# A nanobody interface on a DUF3024 domain-containing protein

## The covered surface

The nanobody covered a patch of aromatic and proline side chains, bordered by a short charged segment, on the DUF3024 domain-containing protein of Thiogranum longum. No binding was measured, and all structures and outcomes described here were computed predictions.

Target sequence: MNVSNLALQRAKRQLESFCVERSCPGDTLTCLLENDSLLLANNEQALVRLQLDGARWRIFWRRDKGQWEPWPHLPVCDDMQQVIEQLDQAPLHVHWSG

Starting nanobody (VHH) sequence: QVQLQESGGGLVQPGGSLRLSCAASGLISGVYSMSWYRQAPGKERELVATTYSGGGRTQYADSVKGRFTISRDNAKNTVSLQMNSLKPEDTAVYYCNLLAFSRSGGSEYWGQGTQVTVSS

Computed backbone of the complex, before any changes:
């Protein structure tokens, strides 16, 4: 098993823990692994894509026309902890009221 | 549709102060951040200050730290930028920016801009 596979599995578990802890009634966050990318979805609507690029993570958000664009303000992170700090600032798990 | 309207720009002497305001209208949910950007003639638009809905965190460009303060009034959906100790290099058009998440994904909104001129 190469170093990238181990890093992906550890990152996936960290993101899964974030999803479980931040899910609430009506806003279920889930994590899916696609090749070298992790997807974060709210109720099966993909919102964030995390792509491993060497030792760093690129963060993308899905725009309202379906395209993926770099995460605003800090689109590249050194590790999953830094990624989770960015995601924790966004209302990914907050119920949409309107 | 979300709409942003800036106000508070003008002409001020070096060392002076201005307070910019940005009112967001329309149906707004899932707000991630509200920010101020600026663009001087011949230069690229740069991020000046950001406030995030989660945790009330703020961030500032190094060039304005200690002089500018961003604040947000959630009840009025308004963000303000208090600019103190203004310098000629702060001269620019200042733009309000709002980032939000919705069921269909992330959205970005821009205001029309307000001119700030710092000169003798």
């Amino acid at each position: 098993m190469n170093v990238s596979n181990l890093a992906l599995q550890r990152a996936k578990r960290q993101l899964e823990s974030f999803c479980v802890e931040r899910s609430c009634p009506g806003d279920t966050l889930t994590c899916l692994l696609e090749n070298d990318s992790l997807l974060l979805a709210n109720n099966e609507q993909a919102l964030v894509r995390l792509q491993l690029d060497g030792a760093r993570w690129r963060i993308f958000w899905r725009r309202d026309k379906g395209q993926w664009e770099p995460w605003p303000h800090l689109p590249v992170c050194d590790d999953m902890q830094q990624v989770i700090e960015q995601l924790d600032q966004a209302p990914l798990h907050v119920h949409w009221s309107g | 549709q979300v709409q942003l309207q800036e106000s508070g720009g003008g002409l001020v002497q070096p060392g002076g102060s201005l307070r910019l305001s940005c009112a967001a209208s329309g149906l707004i949910s899932g707000v991630y951040s509200m920010s101020w950007y600026r663009q001087a003639p011949g230069k690229e638009r740069e991020l000046v200050a950001t406030t995030y809905s989660g945790g009330g965190r703020t961030q500032y460009a190094d060039s304005v730290k200690g002089r500018f303060t961003i604040s947000r009034d959630n009840a009025k959906n308004t963000v303000s930028l208090q600019m103190n100790s203004l310098k000629p290099e702060d001269t620019a058009v200042y733009y309000c920016n709002l980032l939000a998440f919705s069921r269909s994904g992330g959205s970005e909104y821009w205001g029309q801009g307000t001119q700030v001129t710092v000169s003798s």

Residues were numbered sequentially along each chain, without an antibody numbering scheme. Binder Y32 in CDR1 and L99 and F101 in CDR3 rested on the patch formed by target W61, W71, P72, A90, P91 and L92. CDR2 met target H73 and Q89, while the later part of CDR3 ran alongside target R62, R63 and D64. Every trial made substitutions in the working design, the best nanobody at that point, and was compared with it.

## The rim of the interface

Trial 1 combined G30I and S33T in CDR1 with S102Y in CDR3, and the modelled interaction became far weaker. The original residues had only grazed the target: G30 at P91 and W96, S33 at H73, and S102 at L47 and W96. The variant could not be placed reliably. All the replacements were larger, so crowding was plausible, although none could be singled out.

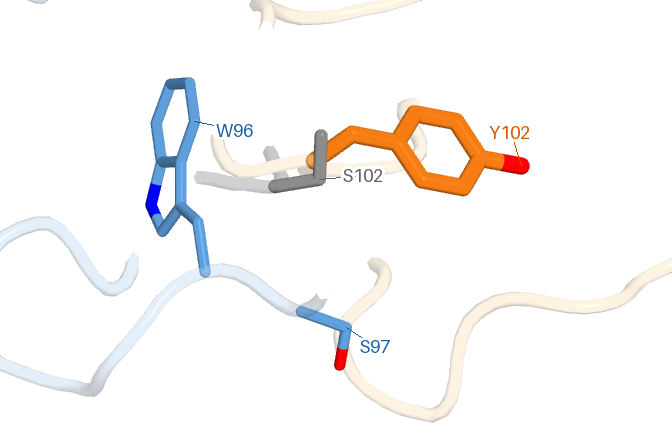
S102Y is shown near target W96 and S97, with the old side chain gray, the new one orange and target residues blue. Dashes in these pictures mark polar contacts in a single prediction; the text counts only contacts that most of the models share.

In trial 2, S33N with T50S in CDR2 underperformed in silico. Both original hydroxyl-bearing residues had lain at the fringe of target H73. The variant had no dependable binding geometry, a result those light contacts did not explain.

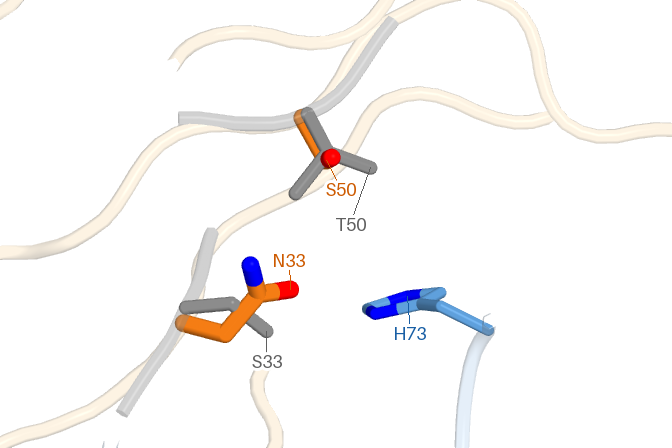
S33N and T50S are shown beside target H73, with the variant laid onto the earlier design's pose.

The CDR3 substitutions A100I and S104R, in trial 3, left the modelled interaction essentially unchanged. Like the alanine, I100 only brushed target W61, and R104 kept the serine's backbone hydrogen bond to target R62. A main-chain bond needs no particular side chain, which probably explained the tolerance. The working design was retained.

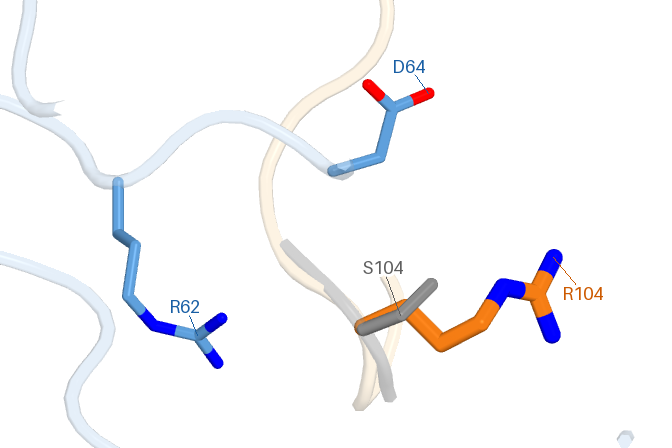
S104R is shown with target R62 and D64.

Trial 4 introduced L27P and S33T in CDR1 and Y52F in CDR2, and underperformed severely in silico. L27 and S33 had been marginal to target G98 and H73, respectively, whereas Y52 had hydrogen-bonded to H73 and leaned against it and Q89. No reliable complex emerged, leaving the lost hydroxyl inseparable from any reshaping of CDR1.

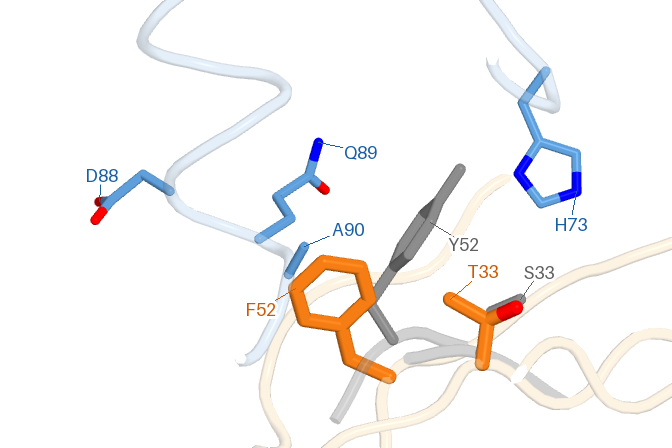
Y52F and S33T are shown near target H73, D88, Q89 and A90, with the variant laid onto the earlier design's pose.

## CDR3 and the charged segment

With S102T, G106P and E108S in trial 5, the modelled interaction weakened sharply and the binder's position became uncertain. S102 had been peripheral and E108 had only skimmed target R63, but G106 had formed main-chain hydrogen bonds with target R62 and D64, and a further backbone bond to R63. Proline lacks an amide hydrogen and restricts the backbone, so it may have disrupted this pairing.

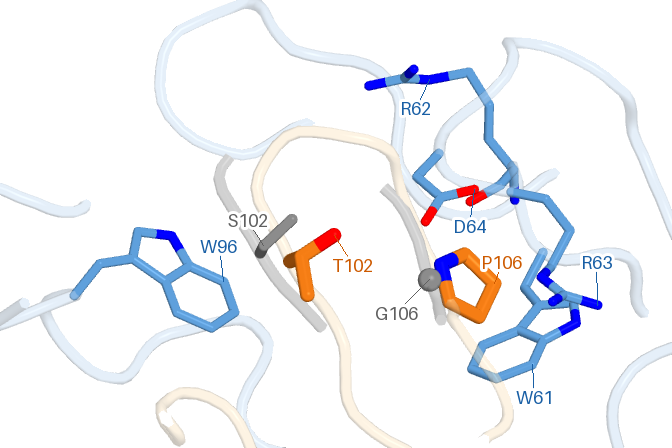
G106P and S102T are shown with target W61, R62, R63, D64 and W96, the variant being laid onto the earlier design's pose.

Trial 6, comprising S33P, R103G and S107D, also fell far below the working design in silico. Binder R103 had lain against target W96, S107 had hydrogen-bonded to target D64, and S33 had sat near target H73. Without a trustworthy complex, the cause remained open, though an aspartate beside D64 would be expected to repel it.

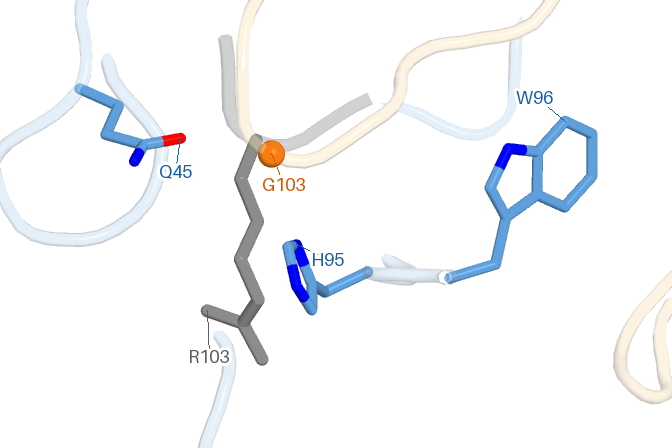
R103G is shown near target Q45, H95 and W96.

A much weaker modelled interaction followed L99F and R103W in trial 7. Binder L99 had fitted against target W61 and P72, and R103 against target W96. Aromatic replacements might seem suited to such partners, but the variant found no credible placement, perhaps because the rigid rings did not fit where flexible chains had.

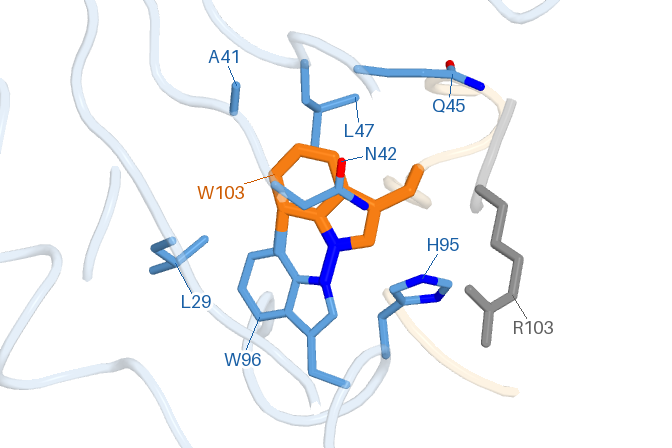
R103W is shown among target residues including Q45, L47, H95 and W96.

## The aromatic patch and its borders

Trial 8 joined G54R in CDR2 to S102T and S104R, and performed about as well as the working design in silico. G54 had scarcely reached target Q89; R54 lay against it, forming a salt bridge and a hydrogen bond with the side chain and backbone of target D88, respectively. T102 stayed peripheral, R104 kept its backbone bond while adding contact with target D64, and binder L99 gained target H73. However, R54 approached the like charge of target R22, and binder Y52 lost its hydrogen bond to H73. Gains and losses may have cancelled, and the variant was not adopted.

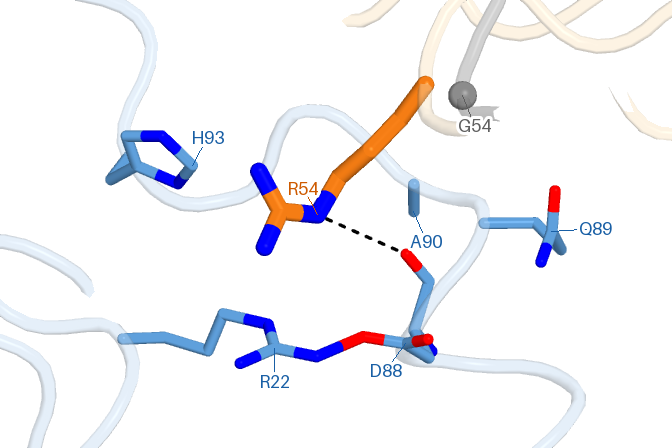
G54R is shown with target R22, D88, Q89, A90 and H93.

Pairing Y32W with G106R in trial 9 made the modelled interaction far weaker, with no reliable placement. Binder Y32 had hydrogen-bonded to target W71 and contacted it along with P72, Q89, A90 and P91. G106 had paired with the charged segment, and its replacement again accompanied a large loss. The backbone there may have needed glycine, although either substitution could have been responsible.

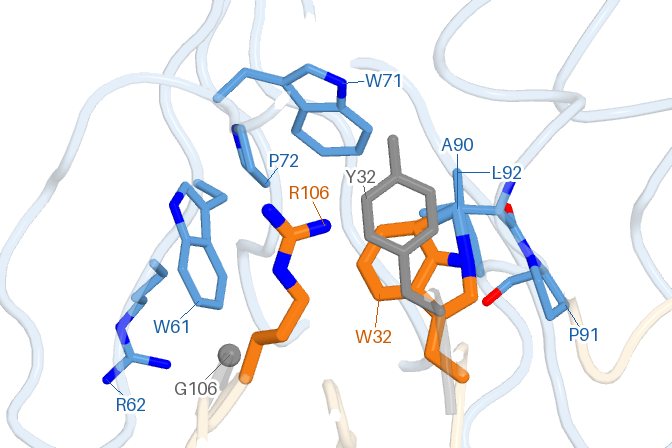
Y32W and G106R are shown with target residues including W61, R62, W71, P72 and P91.

S33G and S102T, tested in trial 10, underperformed in silico. G33 lost the serine's faint contact with target H73, which binder T50 now met more closely, and T102 merely grazed target W96. Since S102T had appeared in a neutral variant, suspicion fell on position 33, where glycine may have loosened CDR1.

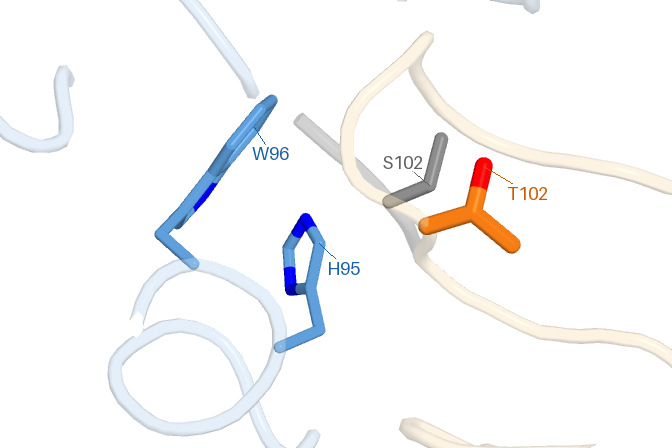
S102T is shown beside target H95 and W96.

The modelled interaction also weakened in trial 11, with F101L and R103G. F101 had spanned target W61, W71, A90, P91 and L92, whereas leucine met only target L47. G103 gave up target W96 and made a backbone hydrogen bond to target R62. Binder S33, T50 and L99 gained contacts with target H73, but Y52 lost its hydrogen bond there and Y32 lost target P72. The shrunken coverage of the patch was a likely cost.

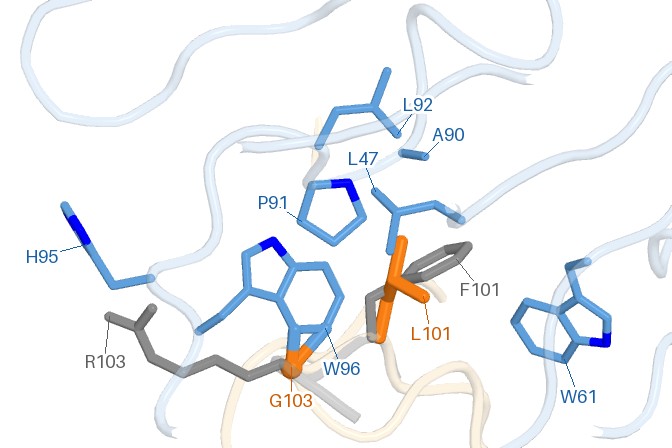
F101L and R103G are shown with target residues including L47, W61, P91, L92 and W96.

Trial 12 brought together A100S, G105A and S107T, and underperformed heavily in silico. A100 had lightly touched target W61, G105 had skirted target R62 to D64, and S107 had hydrogen-bonded to D64. These modest changes left no dependable complex. The contacts offered little explanation, though added methyl groups flanking binder G106 could have constrained the loop.

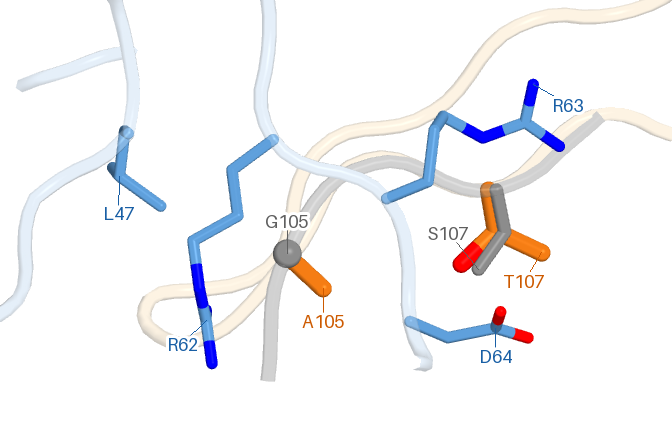
G105A and S107T are shown with target L47, R62, R63 and D64.

For T50Q, F101V and E108Q in trial 13, the modelled interaction was again far weaker and its geometry unresolved. T50 and E108 had only bordered target H73 and R63, respectively. Valine was presumably too short to cover the patch as F101 had, although its effect was not isolated.

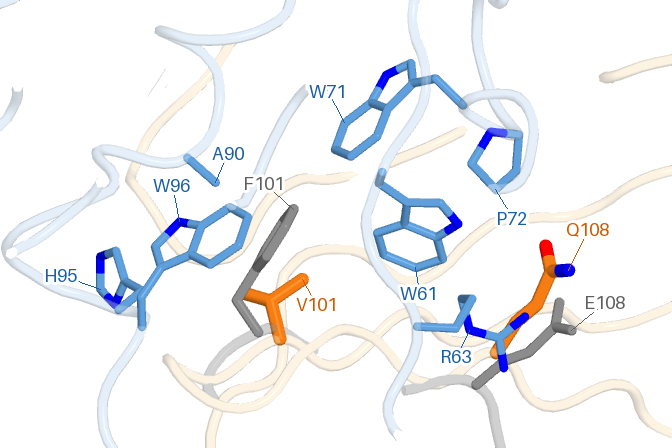
F101V and E108Q are shown with target residues including W61, R63, W71, P72 and W96.

Trial 14 combined Y32W with S107K and outperformed the working design in silico. W32 gave up the tyrosine's hydrogen bond to target W71 and its contact with Q89, but extended to W61 and H73 while keeping W71, P72, A90 and P91. K107 replaced a hydrogen bond to target D64 with a salt bridge and close contact. Binder S33 and L99 also engaged target H73, by a hydrogen bond and by packing, and R103 bonded to the backbone of target W96. A broader ring and a complementary charge could both have helped, and the result pointed toward G106R as the liability in trial 9. Both substitutions were carried forward.

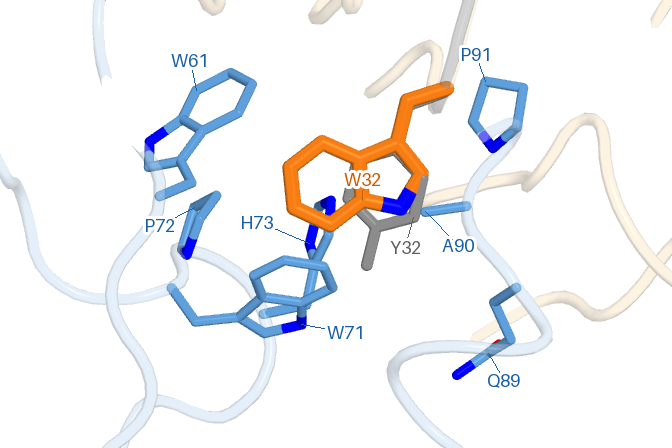
Y32W is shown with target W61, W71, P72, H73, Q89, A90 and P91.

Adding Y52F, G54R and S104G in trial 15 strengthened the modelled interaction. F52 lost the hydrogen bond to target H73 but stayed against H73 and Q89. R54 made the same links to target D88 and Q89 as in trial 8, still near R22, and now also contacted A90 and hydrogen-bonded to H93. Position 104 was marginal before and after. Because G54R had earlier belonged to a neutral variant and Y52F to a much weaker one, their value seemed to depend on context. The variant became the working design.

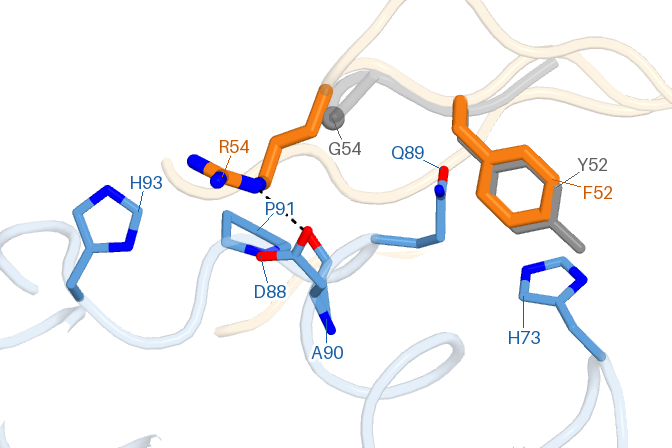
G54R and Y52F are shown with target H73, D88, Q89, A90, P91 and H93.

In trial 16, W32I, A100R and F101Y underperformed by a wide margin in silico. I32 retained target W61, A90 and P91 but lost W71, P72 and H73. Y101 hydrogen-bonded to the backbone of target L47 and kept L47, W61, L92 and W96, yet relinquished W71, A90 and P91. R100 remained peripheral. Neither position 32 nor 101 now covered target W71, a loss that new contacts from binder S33, T50 and R103 apparently could not offset.

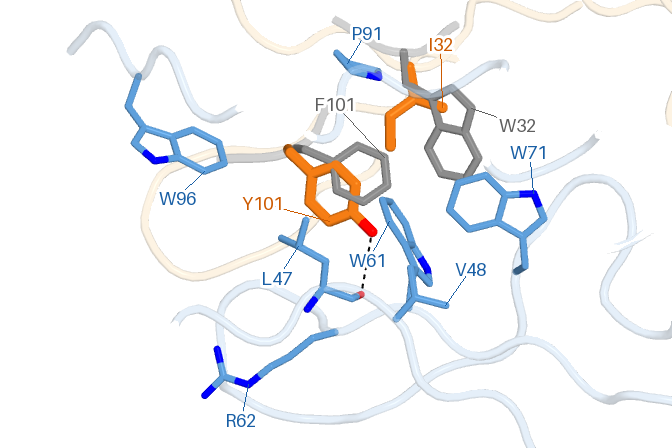
F101Y and W32I are shown with target residues including L47, W61, W71, P91 and W96.

## The interface as a whole

The best design came from trial 15 and carried Y32W, Y52F, G54R, S104G and S107K. Its interface was predicted with confidence, and it far outperformed the starting nanobody in silico.

Final sequence: QVQLQESGGGLVQPGGSLRLSCAASGLISGVWSMSWYRQAPGKERELVATTFSRGGRTQYADSVKGRFTISRDNAKNTVSLQMNSLKPEDTAVYYCNLLAFSRGGGKEYWGQGTQVTVSS

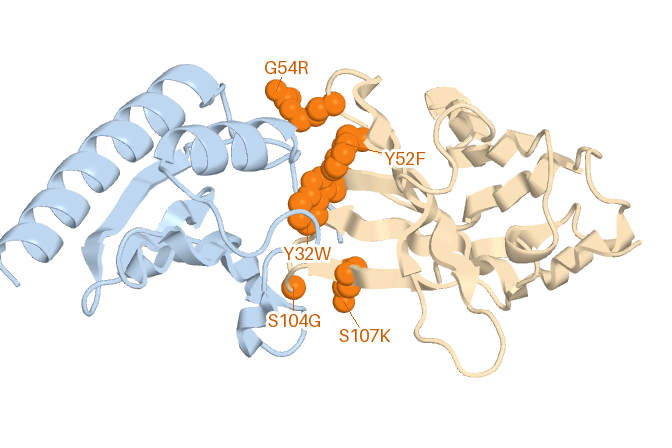
The whole final complex is shown with the target pale blue, the binder pale orange and side chains differing from the start as orange spheres.

Although no substitution was tested alone, the predictions favored broad aromatic coverage of the target's W61, W71, P72, A90 and P91 patch by binder W32 and F101, supported by L99. Around this core, they favored an aromatic ring at binder position 52 against target H73 and Q89, serine at 33 bonding to H73, and arginine at 103 beside target W96. Complementary charges completed the border, with binder R54, K107 and E108 facing target D88, D64 and R63, respectively, and glycine at 106 allowing backbone pairing with the charged segment.

Binder position 104 tolerated both large and small residues. The predictions disfavored variants that put aliphatic side chains at 32 or 101, tyrosine at 101 or an acid at 107, as well as every variant that replaced S33, L99, R103 or G106.